# Fitting a nanobody to an outer membrane beta-barrel

The starting design is a 117-residue nanobody whose three CDR loops, with some help from the framework, lie against strands and loops of its target, a Cyclobacteriaceae outer membrane protein with a beta-barrel domain. All structures and binding effects here come from computation, not experiment.

Target sequence: MRYILILFFGLVSFGQAFSQVQVGVYHSGLSSQVGVGTNIEKKFFGEIRFLATDRLELDFGAEAIGQYNFYQSEWYNLHGGLMIGYYGDGAVGLPFGATIKPISAFQRLGILMEATPYILSDQFFLRGNIGLRMRLGGD

Starting nanobody: DVQLVESGGGVVQPGGSLRLSCVASGYTSSIYKTGWYRQAPGKEREKVAHIYLSGRTEYADSAKGRFTISRDESKNTVYLQMNSLRPEDTAAYYCRAGTGTPFVAYWGQGTLVTVSS

Predicted starting complex, target first:
């Protein structure tokens, strides 16, 4: 009995995490990114992003991002965190940004504005992103 | 905001060698990787080799064991040493630089390599 209850609770919790999926599309200069992540209204949220920079060959990168919402309101969230990425070489960064929620009746839609200082190949770089993100339905 | 100029192309017999050079100018501190692509007549452009700022290198299968990419940081120049050249290596060779700020790519105008007897 106890193991069945523990398994059932675990499966329910896992399902709730998946029902709070967020997707996004972002741009940084001439690069494009797509992201899939957890609910951005939670205090801590995560995202995986894929980046493409050139059509000639599939020359893409991937990033894992964890962020903390240190301020949240009806109209916007402020967040910061850690990025680990790979673009043929390893990268580490500190994404800091805002998610603007311009439609009060539809807060699932957000505009990301993000700056990420990062290190790639032992060199310092700064990347700015702007884009759209949306929390998918299904609770 | 990064300019790339290739040189070193020409005509060579099968089994010969060439060294291509790619000189970078402008905002070269933004570059994190540099590489070579080639395009043969009637074919799509393909990767040949890359070198990262960290020193790590990548080669296409067709280039492994025959081509060597290297970098001279003091001259902002990346070299492609091509040995044991074959007729199928005949192509226009292009230098490509990837930058981190902004996160984009820049291309040179290309240099022609012809391998024929």
């Amino acid at each position: 009995m106890r193991y069945i209850l523990i398994l059932f609770f675990g499966l329910v919790s896992f399902g709730q995490a998946f029902s709070q999926v967020q997707v996004g599309v972002y741009h940084s200069g001439l690069s494009s990114q797509v992201g899939v992540g957890t609910n951005i209204e939670k205090k801590f949220f995560g995202e995986i992003r894929f980046l493409a920079t050139d059509r000639l060959e599939l020359d893409f990168g991937a990033e894992a991002i964890g962020q903390y919402n240190f301020y949240q309101s009806e109209w916007y969230n402020l967040h910061g965190g850690l990025m680990i990425g790979y673009y043929g070489d390893g990268a580490v960064g500190l994404p800091f940004g805002a998610t603007i929620k311009p439609i009060s009746a539809f807060q699932r839609l957000g505009i990301l504005m993000e700056a990420t200082p990062y290190i790639l190949s032992d060199q310092f770089f700064l990347r700015g992103n702007i884009g759209l993100r949306m929390r998918l339905g299904g609770d | 905001d990064v300019q790339l100029v290739e040189s070193g192309g020409g005509v060579v017999q099968p089994g010969g060698s060439l060294r291509l050079s790619c000189v970078a100018s402008g905002y070269t501190s933004s570059i994190y990787k540099t590489g070579w692509y080639r395009q043969a007549p009637g074919k799509e452009r393909e990767k040949v080799a890359h070198i990262y700022l960290s020193g790590r290198t990548e080669y296409a299968d067709s280039a492994k064991g025959r081509f060597t990419i290297s970098r001279d940081e003091s001259k902002n120049t990346v070299y492609l040493q091509m040995n044991s050249l074959r007729p199928e290596d005949t192509a226009a060779y292009y230098c490509r630089a990837g930058t981190g700020t902004p996160f984009v790519a820049y291309w040179g105008q290309g240099t022609l390599v012809t391998v024929s007897s």

Numbering runs sequentially along each chain, without an antibody scheme. In CDR1, binder Y32 rests on target Y87, L120 and F125. In CDR2, binder Y52 lies against target G88 and D89, and binder L53 against target S121 and Q123. In CDR3, binder F103 touches target S31, L51 and Y87. Binder K33 and R96 both form salt bridges with target D59, and R96 also reaches target D54.

Each step edits the binder in the current lead, initially this design, and is judged against it.

## CDR1 and CDR3

Problem 1. What comes of Y32L in CDR1 with G98L, G100V and F103Y in CDR3?

Solution. Predicted binding is much stronger, and this becomes the current lead. The pose shifts. L32 keeps target Y87 and L120 but leaves F125, while V100 trades glycine's backbone hydrogen bond to target Y118 for packing against Y118, L120 and F125. L98 newly touches target D59, and Y103 exchanges target S31 for T53. Replacing glycines plausibly fills empty space and steadies CDR3, though no edit can be credited alone.

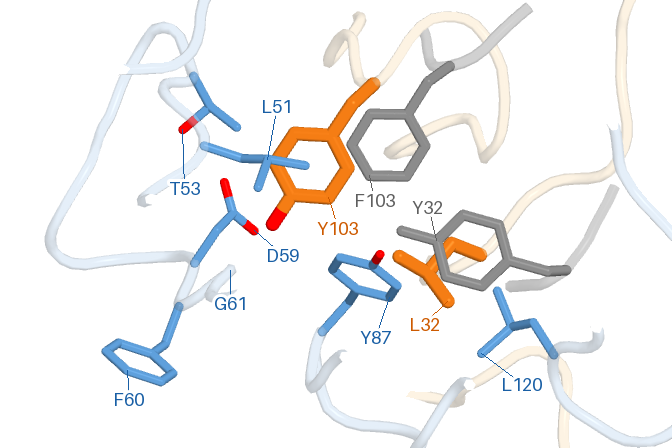
F103Y and Y32L near target L51, T53, Y87 and L120, with old side chains gray, new ones orange and target residues blue. These views use one predicted model apiece and draw its polar contacts as dashes; some don't hold up in repeat predictions, and the text doesn't count them.

Problem 2. How do T101L and Y103V, both in CDR3, fare?

Solution. The variant scores far below the current lead. L101 lies against target R127 but cannot make threonine's hydrogen bond to target Y118. V103 retains target L51 while losing T53 and Y87, suggesting that valine is too short to span this patch.

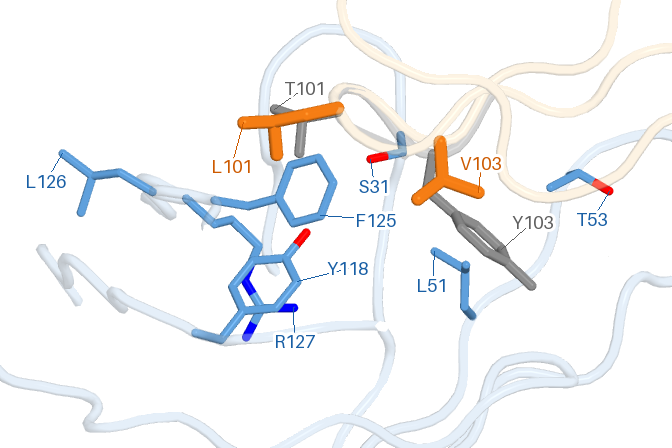
Y103V and T101L beside target L51, T53, Y118 and R127.

## Around the target's Y87, G88 and D89

Problem 3. What happens with L32Y in CDR1 and S54R in CDR2?

Solution. Predicted affinity is much lower, and the model cannot place the binder reliably. In the current lead, S54 hydrogen-bonds to target D89. Arginine would complement that charge but may be too long for the space. Tyrosine fitted at 32 in the starting pose, so its role here is uncertain.

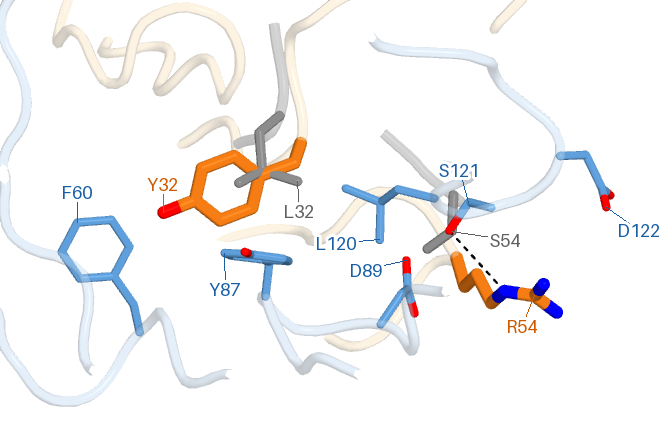
L32Y and S54R with target Y87, D89, L120 and S121.

Problem 4. Where do K33N, S54T, Y103L and V104W, spread over all three CDRs, take the design?

Solution. The modelled interaction gets weaker, and the binder docks differently. N33 hydrogen-bonds to target Q123, giving up lysine's salt bridge to target D59, and T54 loses target D89. L103 moves toward target Y118 and L120, while W104 leaves target L30 and S31 for a patch including F60 and Y87. The new packing apparently cannot repay the lost polar anchors.

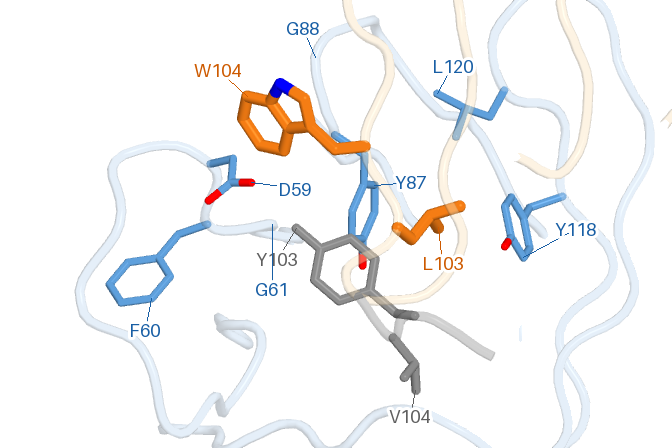
Y103L and V104W among target F60, Y87, Y118 and L120.

Problem 5. What is the effect of combining L32I, Y52S, R96G and Y103R?

Solution. This is expected to be a far weaker binder, with no dependable docking arrangement. The edits remove the rings that meet target G88 and L51, along with the arginine that bridges target D54 and D59. Any of these losses could matter, as could the altered branching at 32.

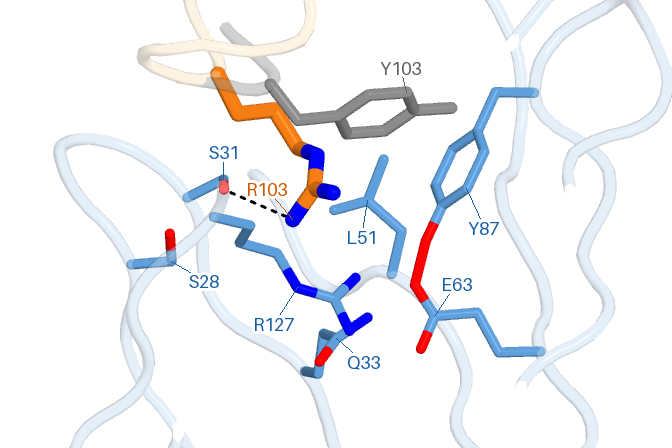
Y103R with target S31, L51, E63 and Y87.

Problem 6. How does the design respond to Y52F in CDR2 and A105S in CDR3?

Solution. Predicted binding is weaker. F52 covers target G88 and D89 as tyrosine does, and S105 loses only a glancing touch on target D54. These local contacts explain little, although binder R96 also loses its salt bridge to target D54 and its contact with L58.

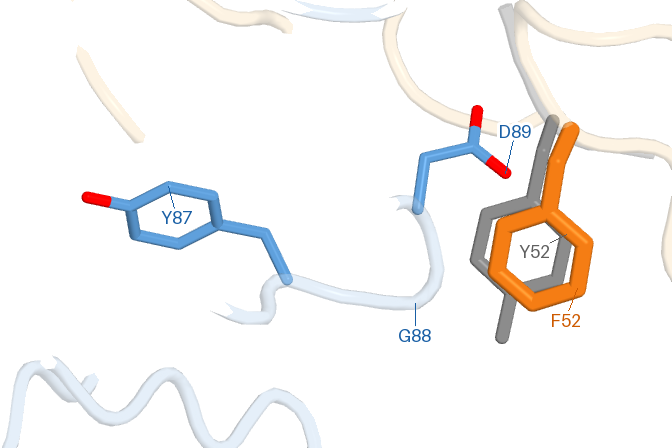
Y52F next to target Y87, G88 and D89.

Problem 7. What follows from L32F in CDR1 and V104T in CDR3?

Solution. The pair scores below the current lead. F32 adds target G88 and D89 to leucine's partners, but binder S54 loses its backbone hydrogen bond to D89. The more polar T104 keeps target L30 and loses S31. The ring may crowd the target's loop, so touching more need not mean fitting better.

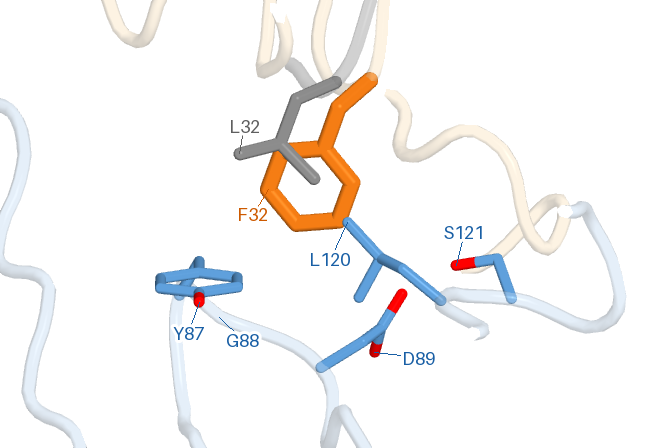
L32F against target Y87, G88, D89 and L120.

Problem 8. What do L32Y, R96W, T101L and V104L do together?

Solution. The modelled interaction gets much weaker, and the binder's placement is uncertain. Tryptophan cannot reproduce the salt bridges from R96 to target D54 and D59, nor leucine the hydrogen bond from T101 to target Y118. Added bulk at 32 and 104 may compound those losses.

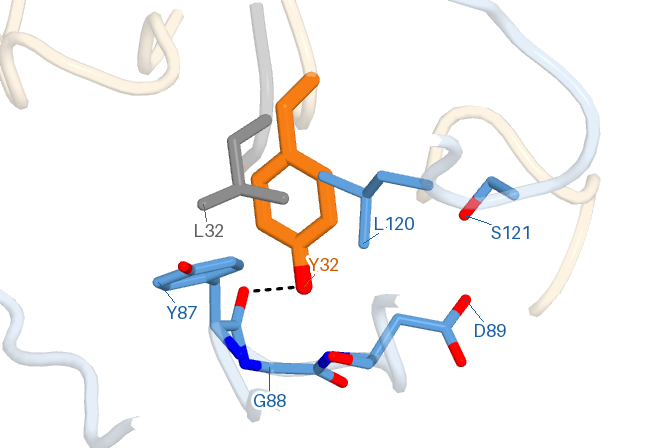
L32Y near target Y87, G88, D89 and L120.

Problem 9. How do the adjacent CDR2 edits Y52S and L53F turn out?

Solution. Predicted affinity is far lower, and no trustworthy pose emerges. In the current lead, Y52 covers target G88 and D89, while L53 nestles among target L120, S121, Q123 and F125. Serine probably leaves a gap, and a rigid ring may not fit leucine's niche.

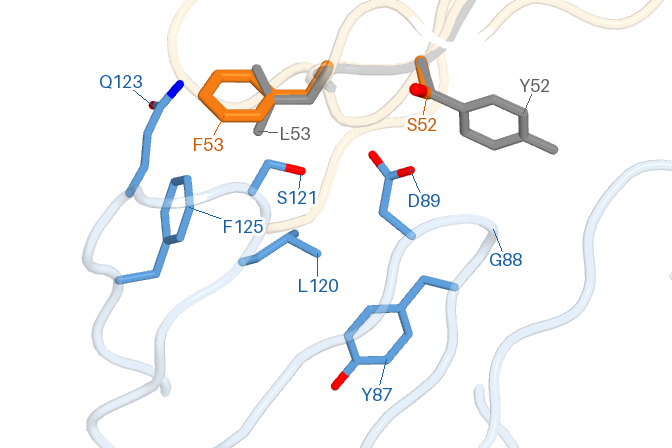
L53F and Y52S, laid onto the earlier design's pose, near target G88, D89, L120 and F125.

Problem 10. What results from Y52I and R56Q in CDR2 with Y103R and V104N in CDR3?

Solution. The design scores far below the current lead, without a convincing pose. Glutamine cannot keep the salt bridge from R56 to target D89, and both tyrosine rings disappear. R103 and N104 also bring very polar groups to positions facing target L51 and L30, a likely mismatch.

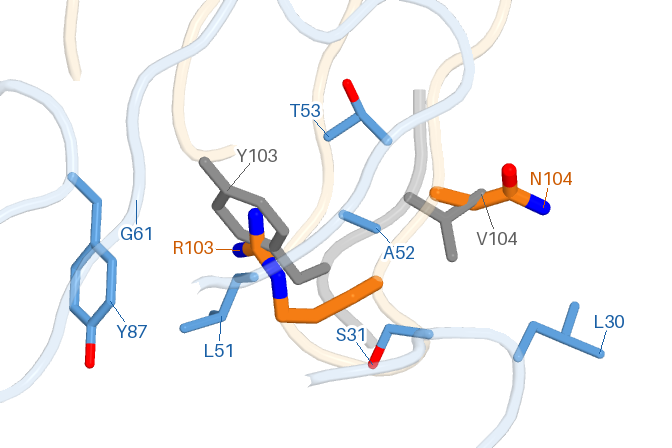
Y103R and V104N, laid onto the earlier design's pose, beside target L30, S31, L51 and Y87.

## Along the target's Y118 to R127

Problem 11. How does the binder fare with T34M, L53P, T57I and T101L?

Solution. Predicted binding is much weaker. Positions 34 and 57 make no lasting target contact before or after. P53 abandons leucine's niche and only grazes target D89; proline may also distort CDR2. L101 lies along target F125, L126 and R127, but the hydrogen bond to target Y118 is gone.

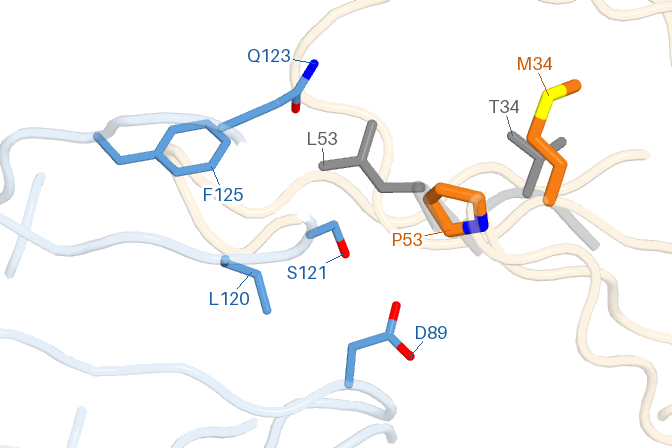
L53P and T34M, with target D89, L120, S121 and F125.

Problem 12. What changes with S30G in CDR1 and T101E in CDR3?

Solution. Predicted affinity is higher, and both edits enter the current lead. E101 preserves threonine's hydrogen bond to target Y118, adds one to target S28 and forms a salt bridge with target R127. G30 mostly withdraws from target F125, which binder S29 now touches. The charge pairing is the likelier cause, though the edits are not tested separately.

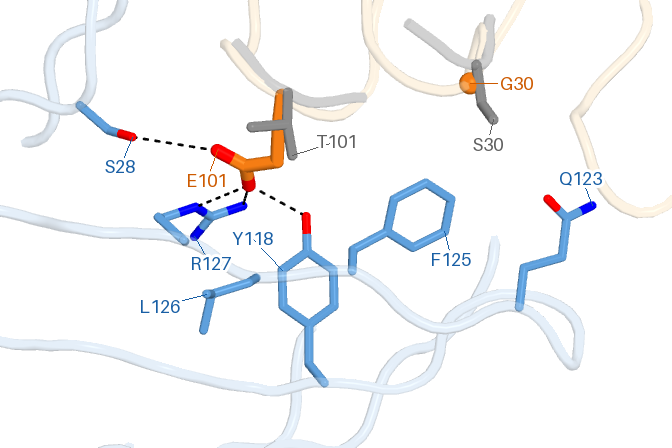
T101E and S30G near target S28, Y118, F125 and R127.

Problem 13. What comes of L53R in CDR2 with R96I in CDR3?

Solution. The modelled interaction gets far weaker. R53 hydrogen-bonds to target Q123 but loses target L120 and F125 and the backbone bond to D89. I96 has no stable partner, forfeiting the salt bridges to target D54 and D59. Each site seems to get the chemistry suited to the other.

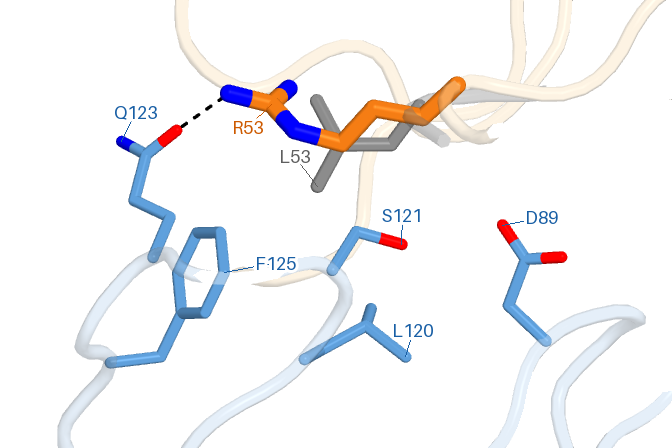
L53R among target D89, L120, Q123 and F125.

Problem 14. What is the outcome of Y52S, L53V, E101Q and Y103F?

Solution. The variant is expected to be a much weaker binder. S52 only brushes target D89, and V53 retains just target S121. Neutral Q101 hydrogen-bonds to the backbone of target L126 but loses the salt bridge to R127 and the bonds to S28 and Y118. F103 keeps tyrosine's packing partners, so the cost more likely lies with the other edits.

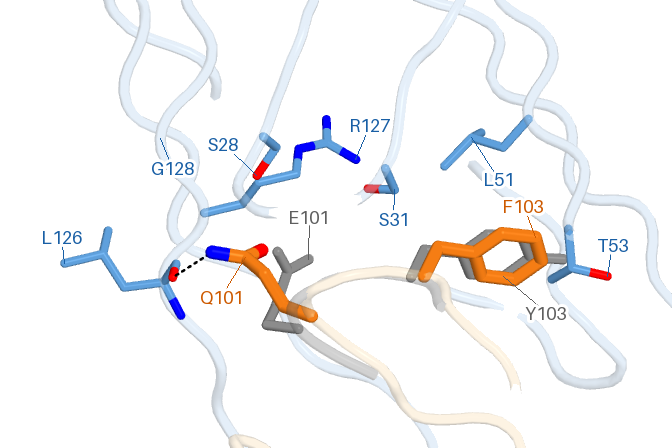
Y103F and E101Q beside target S28, L51, L126 and R127.

Problem 15. How do G30N in CDR1 and L53F in CDR2 compare with the current lead?

Solution. Predicted binding is weaker. N30, like glycine, only skims target F125. F53 keeps target S121 and Q123 but loses L120 and F125, and the backbone hydrogen bonds from binder 53 and 54 to target D89 vanish. The ring probably sits less snugly than leucine.

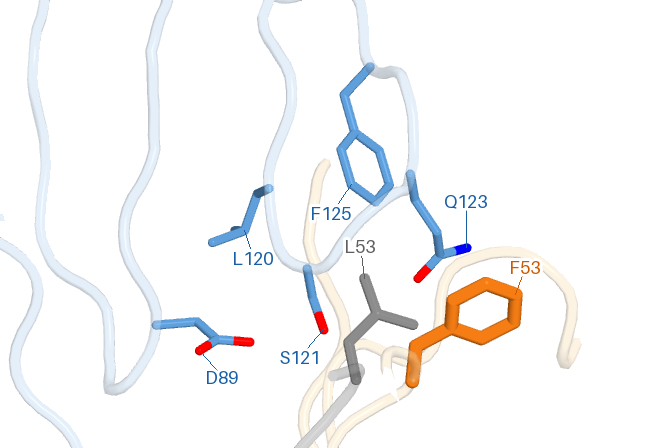
L53F with target D89, L120, S121, Q123 and F125.

## What this target wants

The best design overall comes from step 12 and carries S30G, Y32L, G98L, G100V, T101E and F103Y. It scores far above the start, with moderate confidence in its predicted interface.

Final nanobody: DVQLVESGGGVVQPGGSLRLSCVASGYTSGILKTGWYRQAPGKEREKVAHIYLSGRTEYADSAKGRFTISRDESKNTVYLQMNSLRPEDTAAYYCRALTVEPYVAYWGQGTLVTVSS

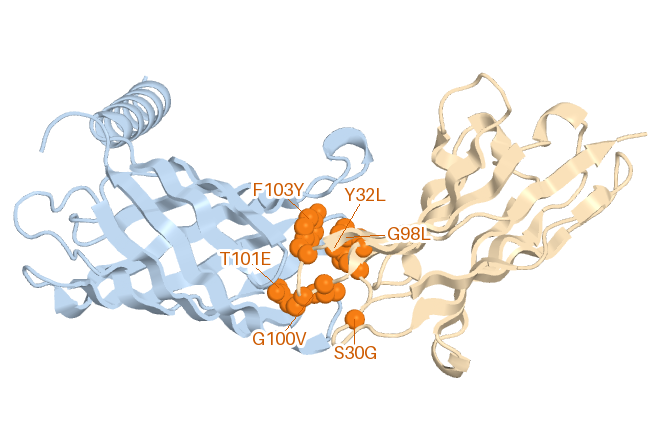
The final complex, with the target pale blue, the binder pale orange and side chains that differ from the start as orange spheres.

Because edits always come in groups, preferences at single positions are inferences. The predictions favor compact aliphatic side chains around target Y87, Y118, L120 and F125: binder L32, L53 and V100. They also favor binder Y52 over target G88, a ring at binder 103 across target L51 and Y87, and binder V104 against target L30.

Around that packing, they favor matched charges: binder K33 and R96 at target D59, with R96 also reaching target D54, binder R56 and the small hydrogen-bonding S54 at target D89, and binder E101 at target R127.

The predictions argue against removing those charges, shrinking the rings at binder 52 and 103, adding bulk at 32 or 54, putting leucine at 101, or replacing L53 with an aromatic, charged or shorter side chain.